Mutating a nanobody against the toxin RelE

The target is the addiction module toxin RelE from Campylobacterota: MTFKTTELFDKQAKKLSKKYKNLKNDLKLLIGDFESLHQSSTSIQKNLYKIRLANSNKNKGKSAGYRIYYYVKVEETTYLLTIYDKSDVEIIDEDLLIELIENL

The starting design is a nanobody: QVQLVESGGGLVRPGGSLRLSCAASGSISDIVATGWYRQAPGKQRELVARIFSNGNIDYADSVKGRFTISRDNAKNAVYLQMNSLKPEDTAVYYCNALVLNFKLEDYWGQGTQVTVSS

Here is the predicted structure of the unmutated complex.
């Protein structure tokens, strides 16, 4: 599985890292366990998925942690599109996700 | 910054074996995966084998059962044991490190030629 990020993902992750100091370790868990985590992710539409990742800066589980949208392209490339913590964003704009995919 | 130095390529007959080595240095604490890609002439670079920091391993289907990736954490080194080599394994093999520090970055070695020929 090849992993890539969008410019938006990189910007969001950098911003989150200022608020949540353990973000890097949480993302390392995502990457290392991705095959298992992908099996339980939410399919939004063909090749577009949403995954919940525990925010280890909190005393709570995955439901209160990060949300990551990602796209799986045919040649086994996974593009991390956006990341946010649930406490900061209630609803994601699905038109934004489609635009991100189209610009891959 | 991560530096990768690979070795162990060469010329071998079909059915033979080679062992590739890759030593990592620099800011290695942020590495989340280390592995091997290969590129044959006129083809795109493709994953061969990868070991994640948690120990999980990925193999390309074309090499499963023939190649084995391993890691020596004390030496910060990754090895690719290549058995039952075929002419279609002929390629330049690149060591790769995937680094995660709020941004995913790939670091690459210079490549080592593997040639499998009668």
């Amino acid at each position: 599985m090849t992993f890539k990020t969008t410019e938006l993902f990189d910007k969001q992750a950098k911003k989150l890292s200022k608020k949540y100091k353990n973000l890097k370790n949480d993302l390392k868990l995502l990457i290392g366990d991705f095959e298992s985590l992908h099996q339980s992710s939410t399919s939004i539409q063909k090749n577009l998925y949403k995954i919940r990742l525990a925010n280890s800066n909190k005393n709570k589980g995955k439901s209160a942690g990060y949300r990551i949208y990602y796209y799986v392209k045919v040649e086994e490339t996974t593009y991390l599109l956006t990341i946010y913590d649930k406490s900061d964003v209630e609803i994601i704009d699905e038109d934004l996700l489609i635009e991100l995919i189209e610009n891959l | 910054q991560v530096q990768l130095v690979e070795s162990g390529g060469g010329l071998v007959r079909p059915g033979g074996s080679l062992r590739l080595s890759c030593a990592a240095s620099g800011s290695i604490s942020d590495i989340v995966a280390t592995g091997w890609y290969r590129q044959a002439p006129g083809k795109q670079r493709e994953l061969v084998a990868r070991i994640f920091s948690n120990g999980n391993i990925d193999y390309a289907d074309s090499v499963k059962g023939r190649f084995t990736i391993s890691r020596d954490n004390a030496k910060n080194a990754v090895y690719l044991q290549m058995n039952s080599l075929k002419p279609e394994d002929t390629a330049v093999y690149y060591c790769n490190a995937l680094v995660l520090n709020f941004k995913l970055e790939d670091y690459w070695g210079q490549g080592t030629q593997v040639t499998v020929s009668s």

All structures and outcomes here come from computed predictions of the interface, not from measured affinities. Residues are numbered sequentially along each chain, not by an antibody scheme.

The nanobody sits on a largely helical surface. Its CDR1 loop meets target Lys24 and Lys28, while CDR2 covers target Ile31 to Asp33 and reaches Met1. CDR3 lies against the target's helices and extends to the strand running from Phe3 to Thr5. This design is the first running best.

1. The first variant has glutamine in place of Asp30, a CDR1 residue that forms a salt bridge with target Lys24. It would seem that this mutation leaves predicted affinity lower. No reliable pose emerges, but the likely cost is the charge pairing, which a neutral amide cannot supply. Asp30 stays.

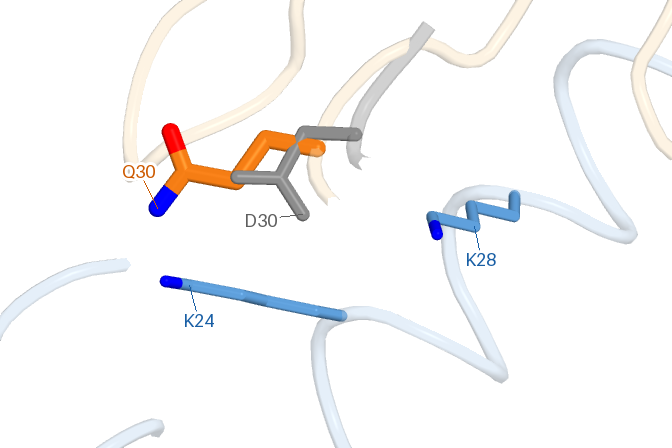
Glutamine (orange) in place of Asp30 (gray), with target Lys24 and Lys28 (blue). These views use one predicted model apiece and draw its polar contacts as dashes; the description keeps to bonds found in a majority of the models.

2. Aspartate goes in place of Leu104, which rests on the target's strand at Phe3, Lys4 and Thr5. Relative to the running best, this makes the modelled interaction far weaker. The binder cannot be placed with confidence, plausibly because a carboxylate is costly to bury where a nonpolar side chain lay.

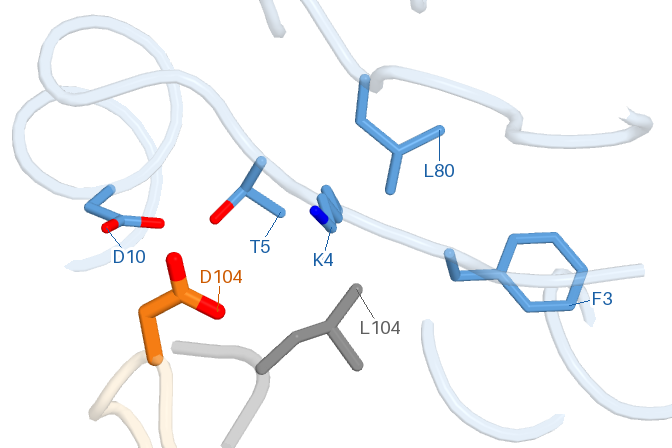
Aspartate in place of Leu104, laid onto the earlier pose, with target Phe3, Lys4 and Thr5.

3. In CDR2, glutamine is tried in place of Asp58, whose negative charge lies near that of target Glu35. Predicted binding is preserved. Gln58 hydrogen-bonds to Glu35, while binder Leu104 loses touch with target Lys4. Relieving a repulsion usually helps, but this one may be too mild to matter, and Asp58 stays.

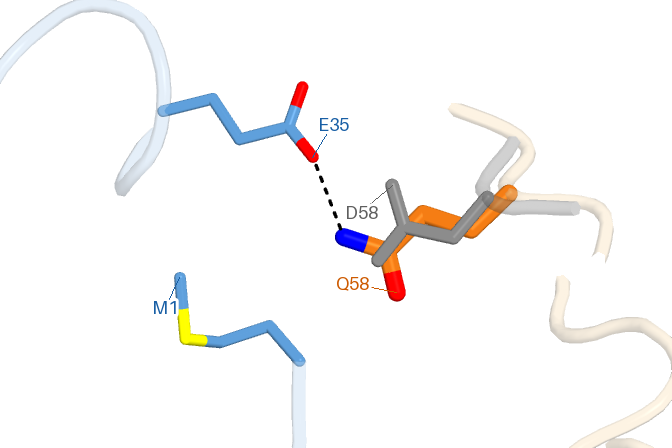
Glutamine in place of Asp58, with target Met1 and Glu35.

4. This variant combines tyrosine in place of Asn101, which only grazes target Lys24, with lysine in place of Leu104, which covers target Phe3 to Thr5. The pair would seem to leave predicted affinity much lower. There is no trustworthy pose, and the mutations cannot be separated, though the result fits the idea that position 104 tolerates charge poorly.

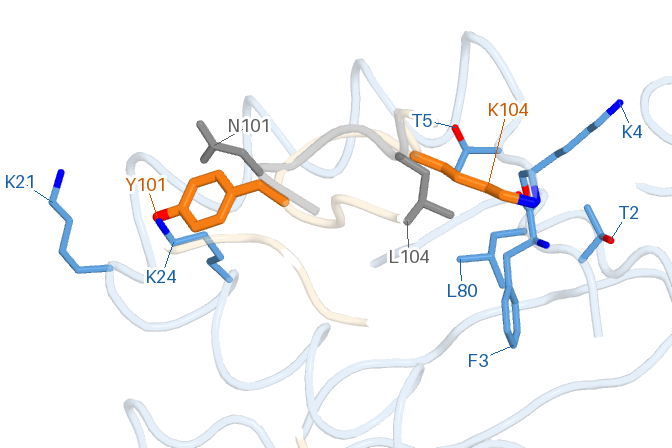
Tyrosine in place of Asn101 and lysine in place of Leu104, laid onto the earlier pose, with target Phe3, Lys4, Thr5 and Lys24.

5. Next comes aspartate in place of Asn101, at the fringe of target Lys24. Relative to the running best, the computed interaction is neither stronger nor weaker. Asp101 gains a salt bridge to that lysine, which may add little because binder Asp30 already pairs with it. The mutation is not kept.

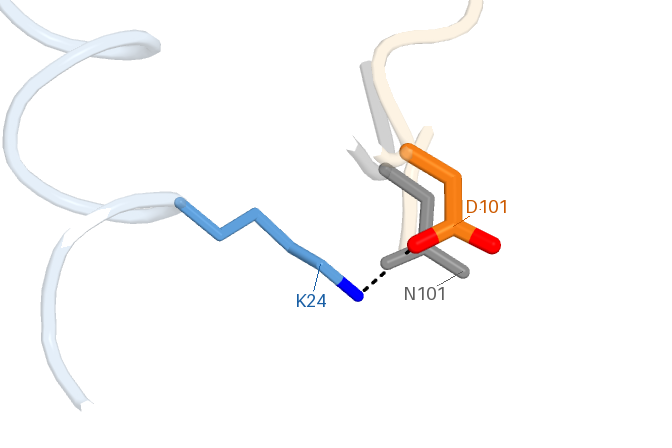
Aspartate in place of Asn101, with target Lys24.

6. Tyrosine in place of Asn56, which hydrogen-bonds to the backbone of target Gly32, comes with valine in place of Asn101, which brushes target Lys24. Predicted binding is severely impaired, and no dependable pose results. A bulky ring may fit badly so close to the target's backbone, but the valine could also contribute.

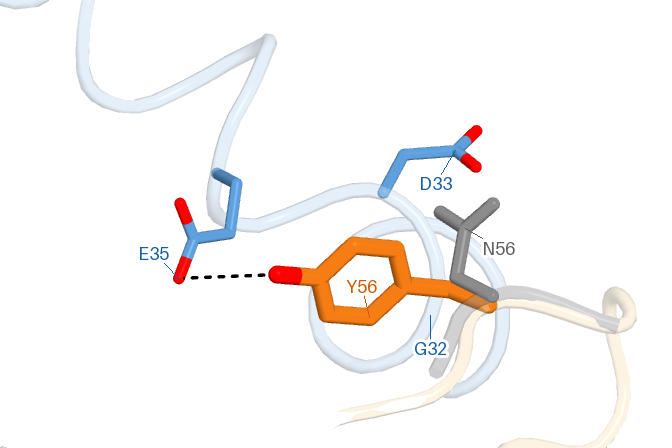
Tyrosine in place of Asn56, with target Gly32, Asp33 and Glu35.

7. In CDR1, asparagine stands in place of Ser29, whose backbone hydrogen-bonds to target Lys28. This appears to leave predicted affinity where it was. The bond survives, as one might expect of a main-chain contact, although binder Phe102 slips off target Lys24. Ser29 stays.

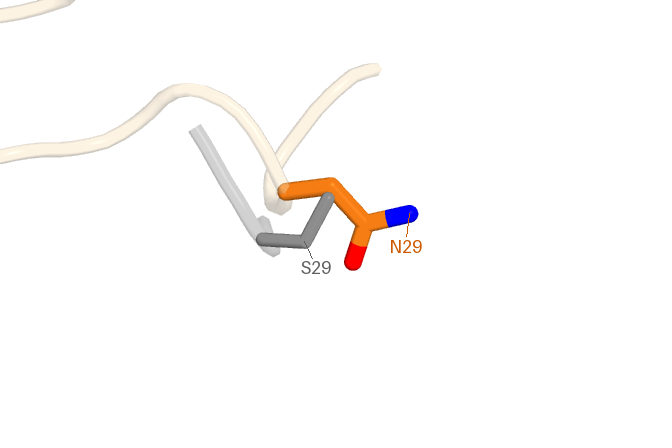
Asparagine in place of Ser29, with no target residue near enough to draw.

8. Valine goes in place of Phe52, the CDR2 ring lying over target Ile31 and Gly32. Relative to the running best, the modelled interaction is weaker. The pose is uncertain. Glycine leaves a flat patch on a helix, and a short, branched side chain probably covers it less well than a ring does.

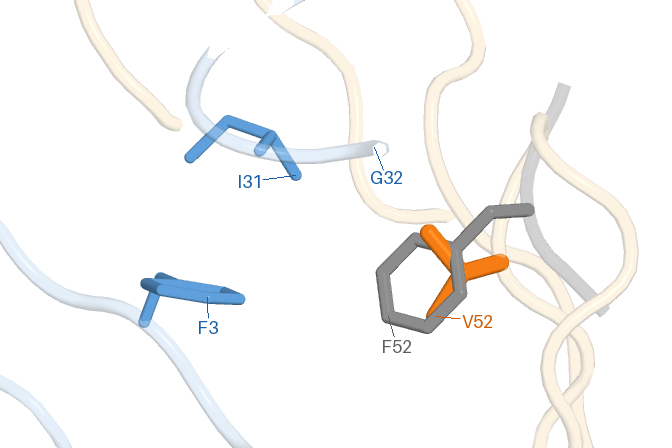
Valine in place of Phe52, with target Phe3, Ile31 and Gly32.

9. Glutamate is tried in place of Ser29, the backbone partner of target Lys28. Binding is predicted to be preserved. Glu29 only skims that lysine, without the hydrogen bond, and binder Phe102 and Leu104 lose their contacts with target Lys24 and Lys4, respectively. These contacts seem to carry little weight here, and the running best is unchanged.

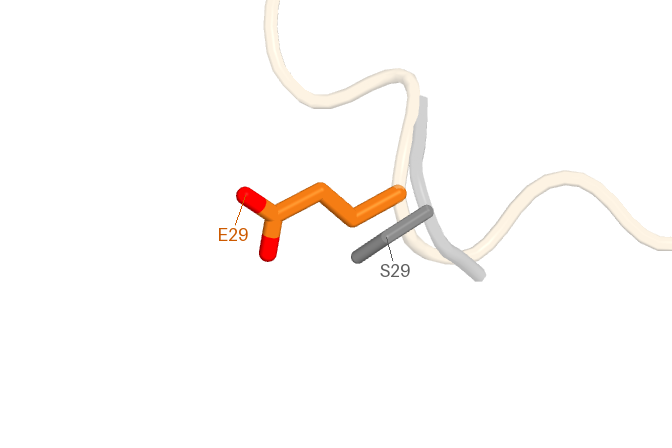
Glutamate in place of Ser29, with no target residue near enough to draw.

10. This variant has tryptophan in place of Arg50, which hydrogen-bonds from CDR2 to the backbone of target Met1. It would seem to leave computed affinity lower. No clear pose is found. A rigid indole presumably cannot reproduce the reach of arginine's long, flexible hydrogen-bond donor.

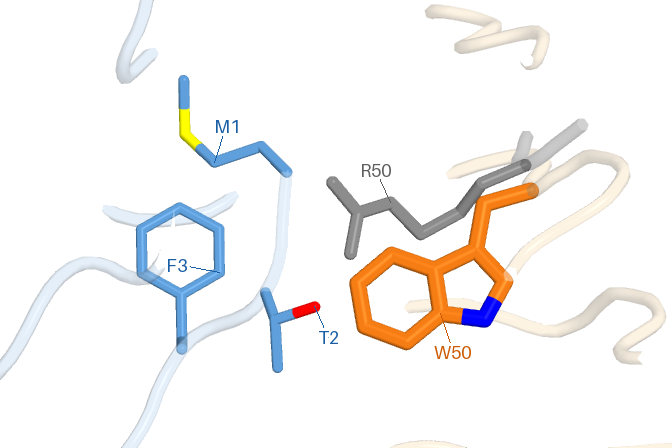
Tryptophan in place of Arg50, with target Met1, Thr2 and Phe3.

11. Serine goes in place of Phe102, which leans on target Ser17 and Lys24. Relative to the running best, the predicted interaction is neither stronger nor weaker. Ser102 makes no lasting contact. Binder Leu100, Lys103 and Leu104 lose target Lys28, Asp10 and Lys4, respectively, while Leu104 picks up target Ile31. The contacts do not readily explain this tolerance, and Phe102 stays.

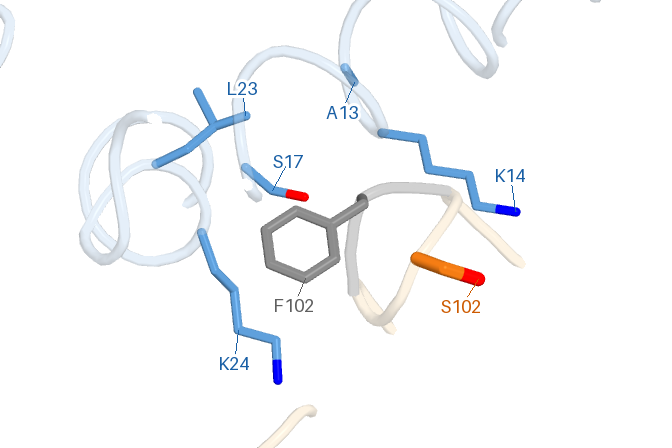
Serine in place of Phe102, with target Ala13, Lys14, Ser17, Leu23 and Lys24.

12. Leucine is tried in place of Phe52, over target Ile31 and Gly32. Modelled binding is impaired, and the binder's placement is unsure. Since both valine and leucine fall short, this patch likely needs the size or flatness of the ring as well as its hydrophobicity.

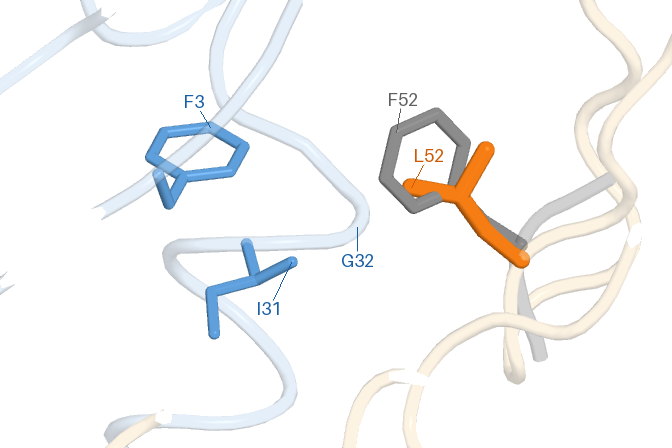
Leucine in place of Phe52, with target Phe3, Ile31 and Gly32.

13. In CDR3, valine stands in place of Leu100, which nestles against target Leu27 and Lys28. It would seem that this leaves predicted affinity higher. Val100 keeps both partners, while binder Phe102 loses target Ser17 and Lys24, and binder Leu104 loses target Lys4. The contacts alone do not explain the gain, though a shorter side chain may let the loop settle more comfortably. This variant becomes the running best.

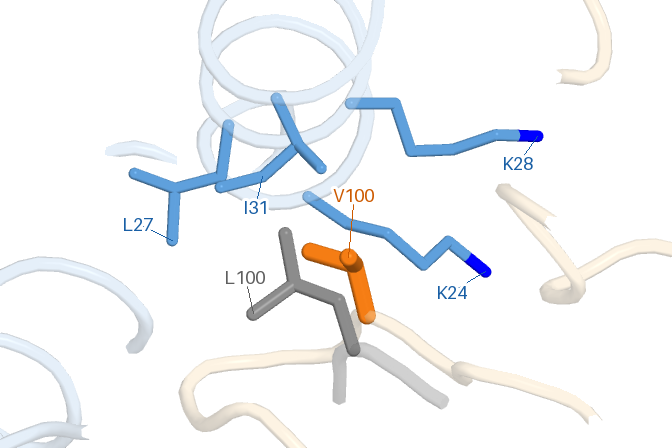
Valine in place of Leu100, with target Lys24, Leu27, Lys28 and Ile31.

14. Proline goes in place of Lys103, which now only brushes target Asp10. Relative to the running best, this makes the computed interaction stronger. Pro103 itself just grazes target Thr5 and Asp10, but its neighbours gain: Val100 presses on target Lys24, Asn101 hydrogen-bonds to that lysine, and Phe102 meets target Asp10. Proline restricts the backbone and may hold CDR3 in a shape that suits the surface. It is carried forward with Val100.

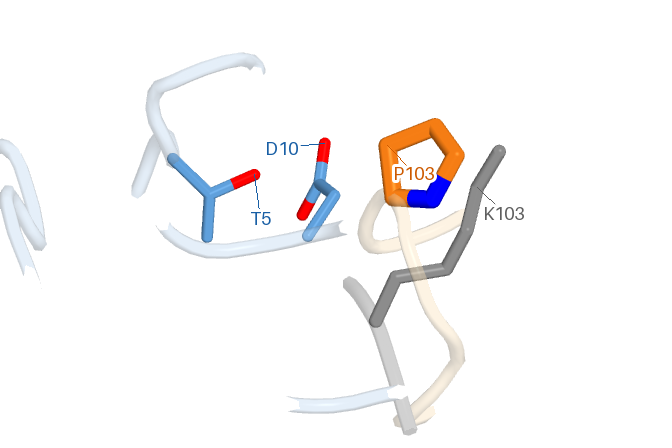
Proline in place of Lys103, with target Thr5 and Asp10.

15. Alanine in place of Val32, now against target Lys28 and Ile31, comes with tyrosine in place of Ser53, which scarcely reaches target Lys28. Predicted binding is improved. Ala32 keeps the same partners, while Tyr53 hydrogen-bonds to target Asn25 and lies along Lys28 and Leu29. Binder Leu98 gains target Ile31, and binder Phe102 loses target Leu23. The ring may cover unused helix surface while alanine makes room, but neither is tested alone. Both join the running best.

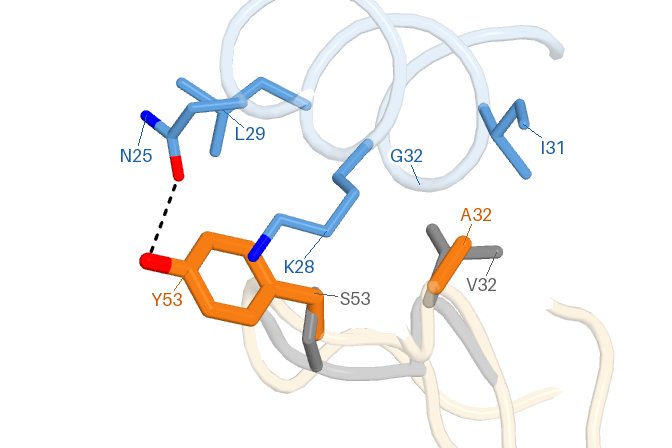
Alanine in place of Val32 and tyrosine in place of Ser53, with target Asn25, Lys28, Leu29 and Ile31.

16. This variant pairs leucine in place of Arg50, bonded to the backbone of target Met1, with tyrosine in place of Phe102, now seated among target Asp10, Ala13, Lys14, Lys24 and Leu27. Together they appear to leave predicted affinity far lower. No reliable pose emerges. Leucine's side chain cannot donate a hydrogen bond, and an added hydroxyl may crowd the ring's seat, so either could be responsible.

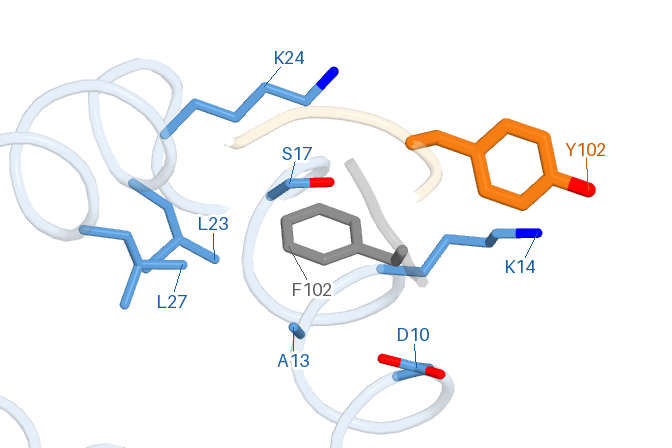
Tyrosine in place of Phe102, laid onto the earlier pose, with target Asp10, Ala13, Lys14, Lys24 and Leu27.

17. Arginine in place of Asp30, the salt-bridge partner of target Lys24, comes with isoleucine in place of Arg50, the backbone partner of target Met1. Relative to the running best, the modelled interaction is far weaker. The binder adopts a different pose: Arg30 forms salt bridges with target Asp93 and Asp95 and rests on Leu96 and Glu99, while Ile50 grazes target Lys11. Removing both polar contacts, and setting a positive charge against a lysine, probably disfavors the original site.

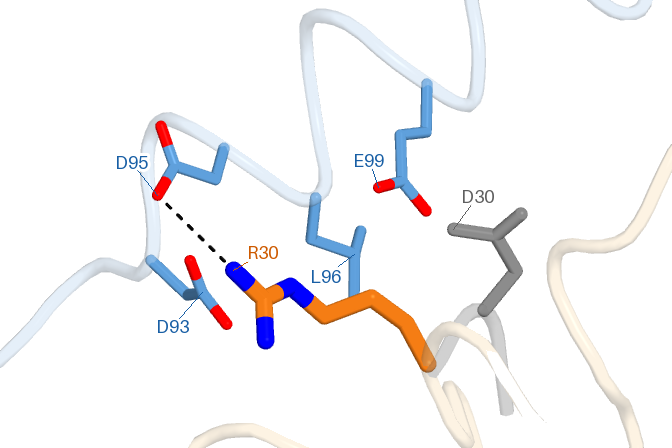
Arginine in place of Asp30, with the old binder laid onto the new pose beside target Asp93, Asp95, Leu96 and Glu99.

The best design overall is variant 15, which carries Ala32, Tyr53, Val100 and Pro103. Its interface is modelled with confidence, and it is predicted to bind far better than the starting design.

Its sequence is: QVQLVESGGGLVRPGGSLRLSCAASGSISDIAATGWYRQAPGKQRELVARIFYNGNIDYADSVKGRFTISRDNAKNAVYLQMNSLKPEDTAVYYCNALVVNFPLEDYWGQGTQVTVSS

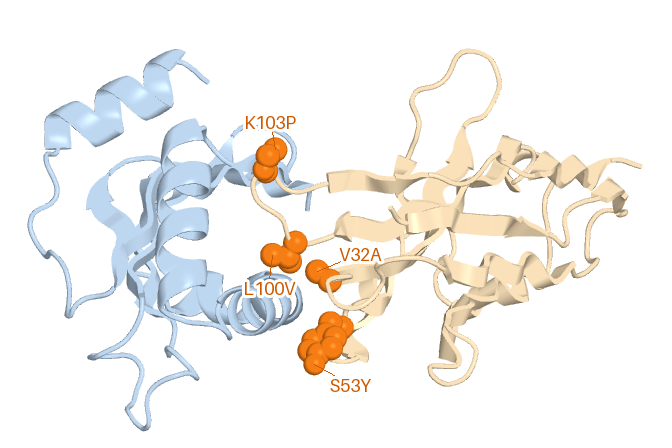
The final complex, with the target pale blue, the binder pale orange and the side chains that differ from the start as orange spheres.

The predictions favor a binder that covers the target's helix from Lys24 to Asp33 with well-fitted nonpolar groups and surrounds them with polar contacts. In the binder, that means an aromatic ring at 52, a compact valine at 100, and alanine at 32 together with tyrosine at 53. Proline is favored at 103, apparently for loop shape, and leucine at 104 against the target's strand. The polar residues to retain are Asp30 facing target Lys24, Arg50 reaching the backbone of target Met1 and, less certainly, Asn56 beside target Gly32.

The predictions argue against charge at binder position 104, smaller aliphatic side chains at 52, and giving up the acid at 30 or the arginine at 50. The mutations tried singly at 29, 58 and 101 make little difference, even when they add a hydrogen bond or salt bridge. On this surface, the computed gains seem to come mainly from side-chain fit and loop shape.